Q: The target is a KaiB domain-containing protein from Chitinophagaceae: MSPLRFHIYIAGTGRQGRQFAALFEEACGAALPAGSFRIEIIDILREPARAEEYRVLATPTISRVSPAPERRTIGRISAEGAAAALQFLTDDLPNY

The starting minibinder has 91 residues: SDIKDLIKKLLKILDELAGDDDDDDDVIDYKVNIKLLAKYLFPSDDGSINVTPEVIEQLKILLENVEEFGGSEKLEKFAEALQELIKEASS

Structure prediction before any mutation:
């Protein structure tokens, strides 16, 4: 069974995006089995063509890119916001 | 329009806060978010303004992140101007 795949879109060295990424990883570790998820950090200032391709509207944005269909939401920078994002990104899946 | 003027004001406040440091860790997230917002609010040169419920929600979340995470006097003027933008966009 393939792991859940997430993208987190951030703005360079911005502290808010980095903090959300850390909080989201903690939420995944608390709620999901080890090895069941993978998180990729995408810096839209380093990769602007990817930001355009993915139509990033805000940072931080967290997307579940696999399994299909993609879902995404804007990251609220708190433990509660990261947990709510994870719940939103998995509540359409039968085994999560 | 008042929305365009508020966007310019927000960017000016952020530029003053960052000073010479374009990569200021406290400011860069907000500067990028306002620039992304402007791109989607003004998708063409015809003067139309694309205000949607999704944009309003995005602005409210940005304000929450400023208030919850940023929390300092440094960002107070930005937060006040952002509240003005949300009010104008919602009317």
């Amino acid at each position: 069974m393939s792991p859940l795949r997430f993208h987190i879109y951030i703005a360079g060295t911005g502290r808010q995006g980095r903090q959300f990424a850390a909080l989201f990883e903690e939420a995944c570790g608390a709620a999901l089995p080890a090895g069941s998820f993978r998180i990729e950090i995408i810096d839209i200032l380093r990769e602007p063509a990817r930001a355009e391709e993915y139509r990033v509207l805000a940072t931080p944005t967290i997307s579940r890119v696999s399994p299909a269909p993609e879902r995404r939401t804007i990251g609220r920078i708190s433990a509660e916001g990261a947990a709510a994002a994870l719940q939103f990104l998995t509540d359409d899946l039968p085994n999560y | 329009s008042d929305i365009k003027d508020l966007i310019k004001k927000l960017l000016k406040i952020l530029d003053e806060l960052a000073g010479d440091d374009d990569d200021d860790d406290d400011v860069i997230d907000y500067k990028v978010n306002i620039k992304l917002l402007a791109k989607y609010l003004f998708p063409s040169d015809d003067g139309s303004i694309n205000v949607t419920p999704e944009v309003i929600e995005q602005l409210k979340i940005l304000l929450e992140n400023v208030e919850e995470f940023g929390g300092s006097e440094k960002l107070e003027k930005f937060a006040e101007a952002l509240q003005e933008l949300i009010k104008e966009a919602s009317s």

Where do they meet?

A: The binder's second and third helices cover a site made largely of target loops. It includes nonpolar Leu45, Leu57, Ala58, Ile74 and Ile77, exposed backbone, and positively charged Arg15 and Arg76. All structures and binding effects here are computed, not measured, and may be mistaken.

Q: The first candidate is binder Asp29→Glu/Tyr40→Ile/Glu64→His. On the target, Asp29 hydrogen-bonds to the Arg15 and Gln16 backbone, Tyr40 touches Leu57, and Glu64 pairs with Arg76. What happens?

A: Predicted binding is essentially unchanged, so the start remains the parent sequence. Glu29 turns toward target Ala11 and Thr59, Ile40 still meets Leu57, and His64 touches Arg76 without a salt bridge. Gains and losses may cancel.

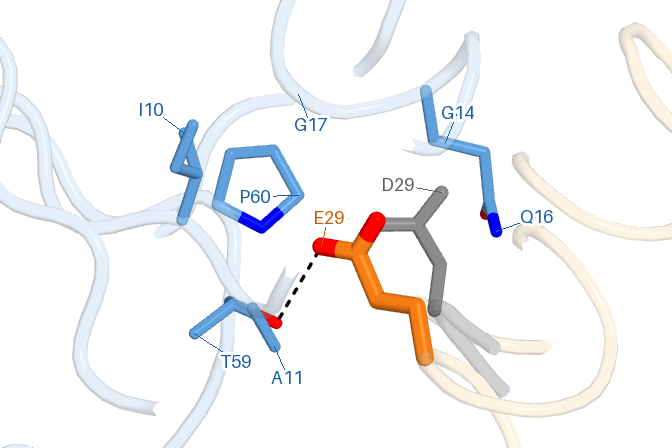
Asp29→Glu near target Ala11, Gln16 and Thr59, with the old side chain gray, the new orange and target residues blue. These views use one predicted model apiece and draw its polar contacts as dashes; the text goes by what most predictions agree on, which may be fewer bonds.

Q: What about Tyr40→Phe/Gln58→Gly? Both old residues touch target Leu57; Gln58 also bonds to its backbone and contacts Ala58 and Ile74.

A: This is predicted to boost binding and becomes the parent sequence. Phe40 spreads across target Arg55, Val56 and Leu57, while Gly58 makes little contact. Binder Leu36 gains target Ile44, and binder Leu37 gains Leu57. Shedding a hydroxyl and a long side chain may let nonpolar surfaces settle together.

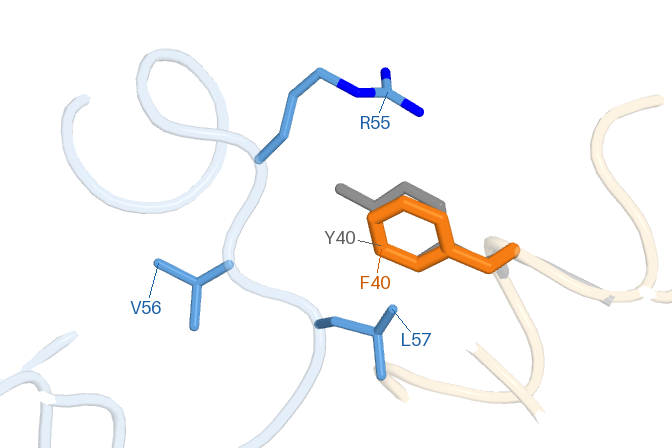
Tyr40→Phe beside target Arg55, Val56 and Leu57.

Q: And Phe40→Met/Ile61→Val, where Phe40 covers target residues 55–57 and Ile61, on the third helix, meets target Ile74?

A: Affinity is expected to fall sharply. Val61 reaches target Ile74 and Arg76, but Met40 retains only Leu57. A flexible chain probably covers this loop less well than a flat ring.

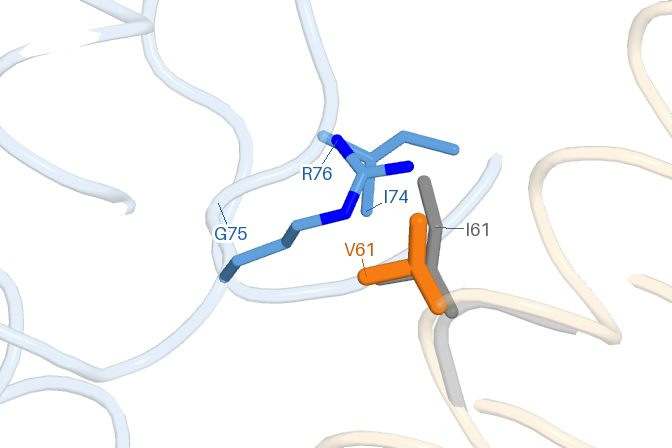
Ile61→Val beside target Ile74 and Arg76.

Q: Val32→Ile/Glu68→Trp? Val32 lies against target Ala11 and Leu45, and Glu68 grazes Ile77 and Ser78.

A: The pair is expected to reduce affinity. Ile32 keeps the same partners and Trp68 contacts target Gln19, Ile77 and Ser78, but binder Asp29 loses its bond to the Arg15 backbone. The added bulk may shift the binder.

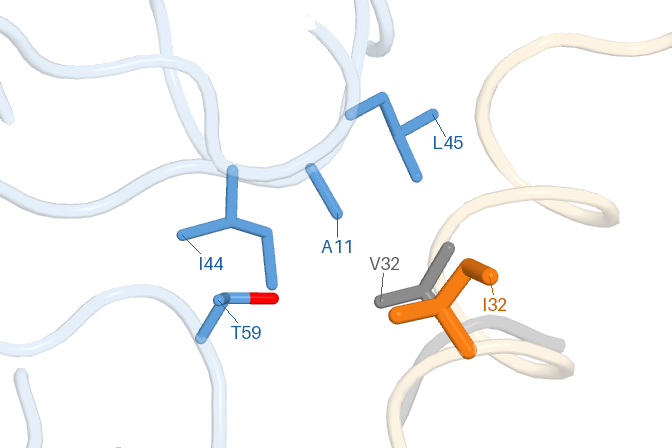
Val32→Ile beside target Ala11 and Leu45.

Q: How does Glu54→Asp/Lys60→Glu/Ile61→Val fare? Glu54 brushes target Leu57, Lys60 has no lasting contact, and Ile61 touches Ile74.

A: It is predicted to bind about as well, leaving the parent sequence in place. Asp54 and Glu60 remain peripheral, and Val61 meets target Ile74 and Arg76. Valine seems tolerated, which points to Met40 as the earlier problem.

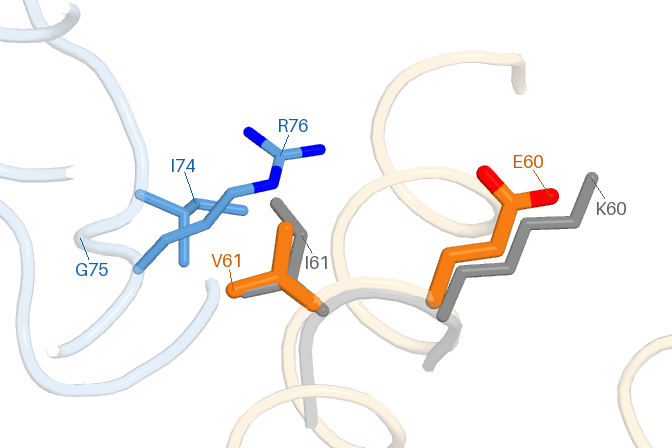
Ile61→Val and Lys60→Glu, with target Ile74 and Arg76.

Q: Suppose Ile61→Val comes with Gly58→Ala. Ile61 rests on target Ile74, while Gly58 only skims Leu57 and Ile74.

A: No real shift in affinity is expected, and neither change is kept. Val61 again adds target Arg76, and the new alanine makes only faint contact. There appears to be room for a methyl group, but little reward.

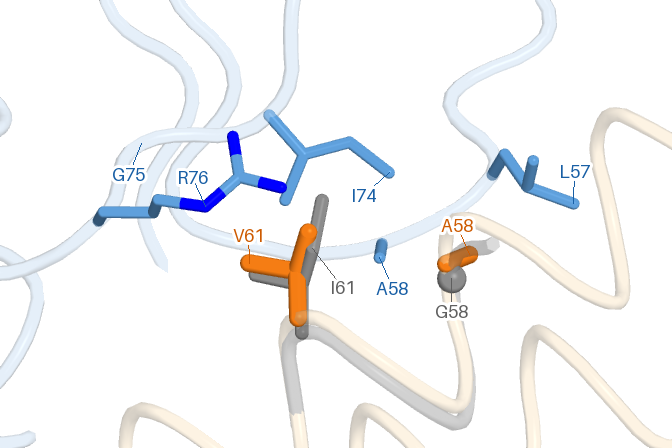
Ile61→Val and Gly58→Ala near target Leu57, Ala58 and Ile74.

Q: Then Leu36→Glu/Ile61→Val? Leu36 nestles among target Ile44, Leu57 and Ala58, with Ile61 on Ile74.

A: This is predicted to diminish binding greatly. Glu36 hardly reaches target Val56 and Leu57, and binder Asp29 loses its backbone bonds. Since Val61 seems tolerated, the likely cause is a charge placed against a nonpolar patch.

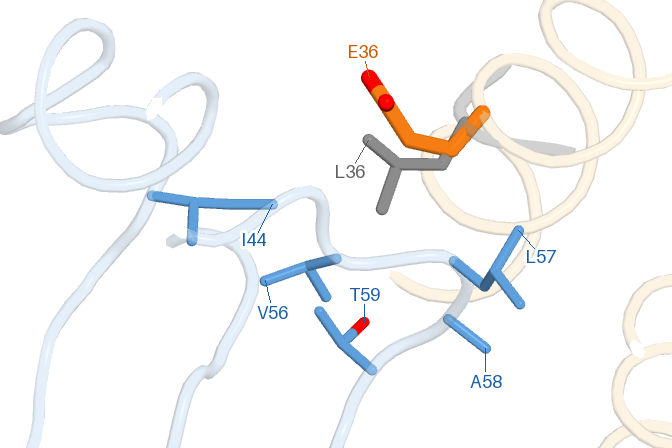
Leu36→Glu near target Ile44, Leu57 and Ala58.

Q: Consider Leu37→Met/Glu54→Trp/Ile61→Asn. Leu37 touches target Leu57, Glu54 brushes it, and Ile61 meets Ile74.

A: The candidate is predicted to bind far more weakly. Trp54 gains target Leu57, Thr73 and Ile74, but Met37 slips from Leu57 and polar Asn61 faces greasy Ile74. The tryptophan's contacts apparently cannot replace the original fit.

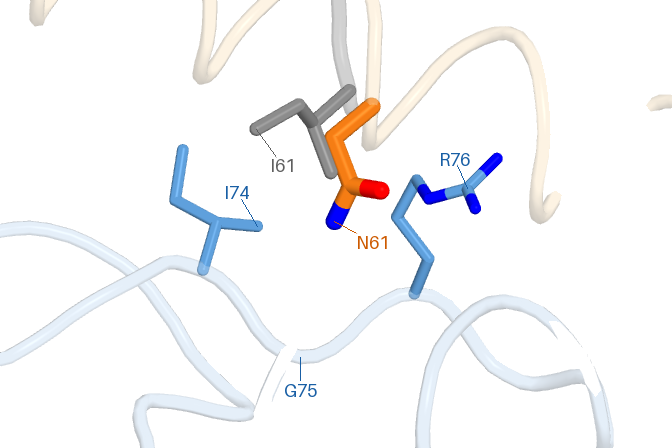
Ile61→Asn beside target Ile74 and Arg76.

Q: What of Leu36→Gln/Leu37→Arg/Ile61→Met? Both leucines contact target Leu57, Leu36 also meets Ile44 and Ala58, and Ile61 touches Ile74.

A: Together they are expected to reduce affinity severely. No reliable binding arrangement emerges, so new contacts are unknown. Making both leucines polar plausibly dismantles the hydrophobic center.

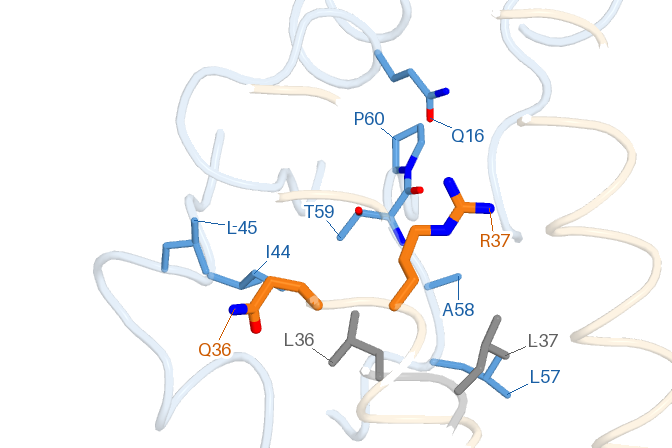
Leu37→Arg and Leu36→Gln, overlaid on the parent sequence's pose near target Ile44, Leu57 and Ala58.

Q: In Glu64→Arg/Glu68→Gln, Glu64 starts out salt-bridged to target Arg76, and Glu68 grazes Ile77 and Ser78. The result?

A: Weaker binding is predicted. Gln68 bonds to the target's Ile77 backbone, but Arg64 puts positive charge beside Arg76. Repulsion may matter more than the missing bridge, since the His64 candidate held level.

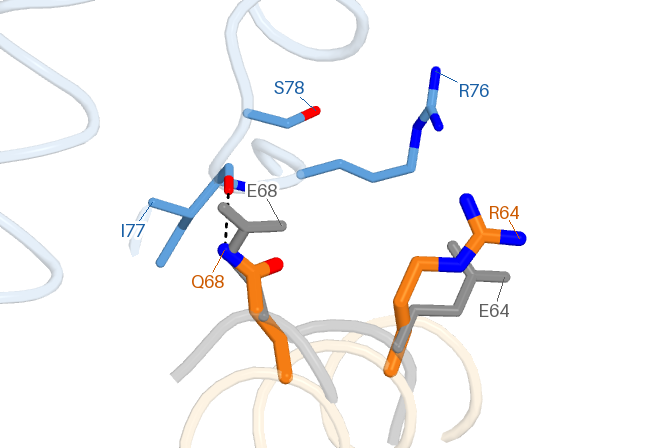
Glu68→Gln and Glu64→Arg beside target Arg76, Ile77 and Ser78.

Q: Leu36→Ile/Glu57→Gln? Leu36 contacts target Ile44, Leu57 and Ala58; binder Glu57 has no stable partner.

A: These changes are predicted to diminish binding heavily. Gln57 stays unengaged, and Ile36 keeps only target Leu57. Isoleucine branches closer to the backbone than leucine, so shape probably matters here alongside hydrophobicity.

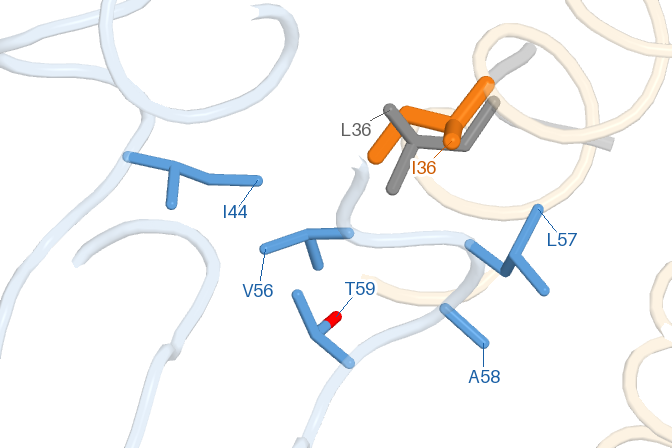
Leu36→Ile near target Ile44, Leu57 and Ala58.

Q: And Ile61→Val/Asn65→Tyr? Ile61 touches target Ile74, while Asn65 hydrogen-bonds to the Gly75 and Ile77 backbone.

A: Much lower affinity is expected, and the binder's placement becomes uncertain. Tyr65 is the likelier cause, as its large ring cannot reproduce a compact amide's paired hydrogen bonds.

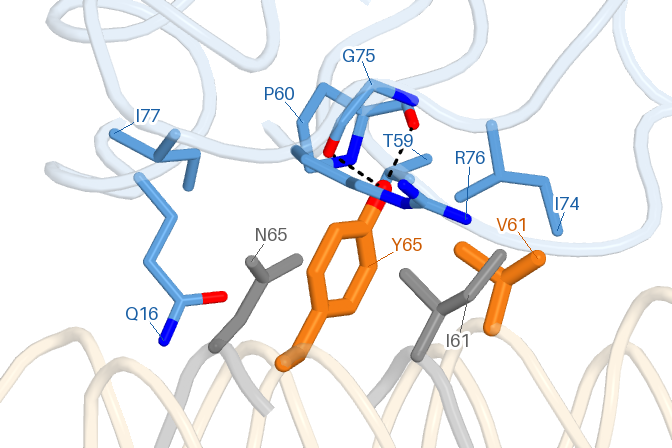
Asn65→Tyr and Ile61→Val near target Ile74, Gly75 and Ile77.

Q: Take Asp29→Arg/Tyr30→Arg/Ile61→Leu. Asp29 bonds to the target's Arg15 and Gln16 backbone, Tyr30 bonds to Gln16, and Ile61 meets Ile74.

A: It is predicted to bind much more weakly, with no dependable docking position. Backbone NH groups at the start of a helix, as here on the target, generally welcome negative charge. The arginines probably forfeit that attraction and repel target Arg15.

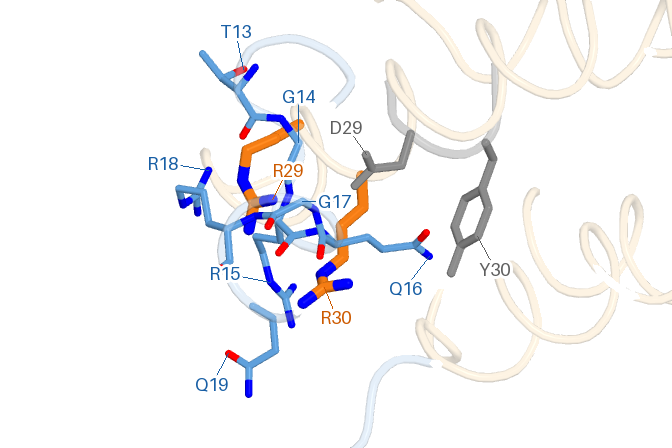
Asp29→Arg and Tyr30→Arg, overlaid on the parent sequence's pose near target Arg15 and Gln16.

Q: How about Asp29→Glu/Val32→Thr? Asp29 holds that same target backbone, and Val32 touches Ala11 and Leu45.

A: This is expected to enhance affinity, making it the parent sequence. Glu29 bonds to the backbone of target Arg15, Gln16 and now Gly17, while Thr32 keeps only Ala11. The longer acid may cap the helix better, though it pointed elsewhere in the first candidate, so its neighbors probably matter.

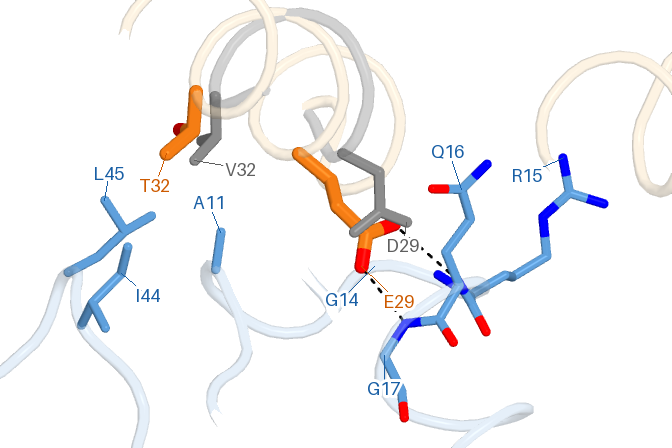
Asp29→Glu and Val32→Thr near target Ala11, Arg15, Gln16 and Gly17.

Q: Leu37→Tyr/Glu64→Tyr/Asn65→Glu? Leu37 touches target Leu57, Glu64 pairs with Arg76, and Asn65 bonds to Gln16 and the Gly75 and Ile77 backbone.

A: A steep loss of binding is predicted, and no convincing complex forms. Glu65 lacks asparagine's side-chain hydrogen-bond donor, Tyr64 cannot form a salt bridge, and Tyr37 may crowd the interface. Any could contribute.

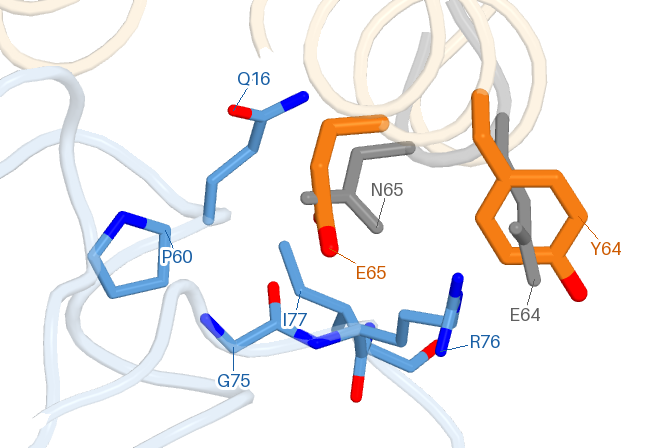
Asn65→Glu and Glu64→Tyr, overlaid on the parent sequence's pose near target Gly75, Arg76 and Ile77.

Q: What about Asp25→Ala/Tyr30→Asn/Phe69→Asp? Asp25 bonds to target Thr13, Tyr30 leans on Gln16, and Phe69, in a loop, touches Gln16, Gln19 and Ile77.

A: The candidate is predicted to bind more tightly and becomes the parent sequence. Asp69 forms a salt bridge with target Arg15 as binder Asp26 loses its own. Asn30 hydrogen-bonds to target Gln16, and Ala25 makes little contact. Small polar groups may suit this polar edge better than rings, though the individual effects cannot be separated.

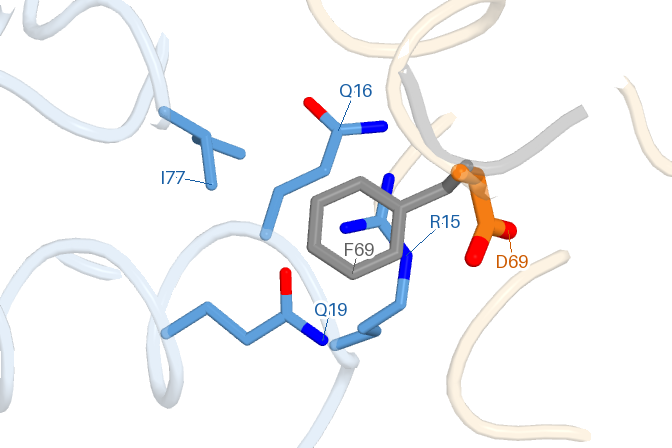
Phe69→Asp near target Arg15, Gln16 and Ile77.

Q: Which design is best overall?

A: That one, carrying Asp25→Ala/Asp29→Glu/Tyr30→Asn/Val32→Thr/Tyr40→Phe/Gln58→Gly/Phe69→Asp. It is predicted to bind far more tightly than the start, with a confidently modelled interface.

Its sequence is: SDIKDLIKKLLKILDELAGDDDDDADVIENKTNIKLLAKFLFPSDDGSINVTPEVIEGLKILLENVEEDGGSEKLEKFAEALQELIKEASS

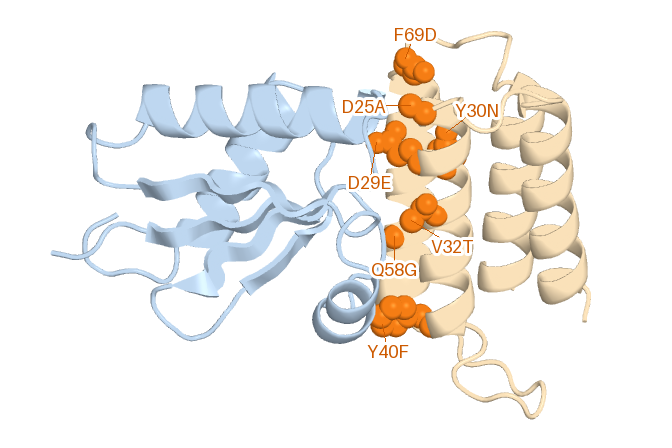
The final complex, with the target pale blue, the binder pale orange and changed side chains as orange spheres.

Q: What does this target want from a binder?

A: The predictions favor a closely fitted nonpolar center: binder Leu36, Leu37 and Phe40 over target residues 55–58, isoleucine or valine at 61 against target Ile74, and a small residue at 58. Around it, they favor binder Asn33 and Asn65 bonding to target backbone, Asn30 meeting target Gln16, Glu29 capping the target helix, and acids at 64 and 69 facing target Arg76 and Arg15.

They disfavor polar residues or isoleucine at binder position 36, methionine at 40, replacing Asn65, and positive charge near the target's arginines. Neither candidate with an added tryptophan helps, despite its extra contacts. Because the changes come in groups, these preferences remain inferences.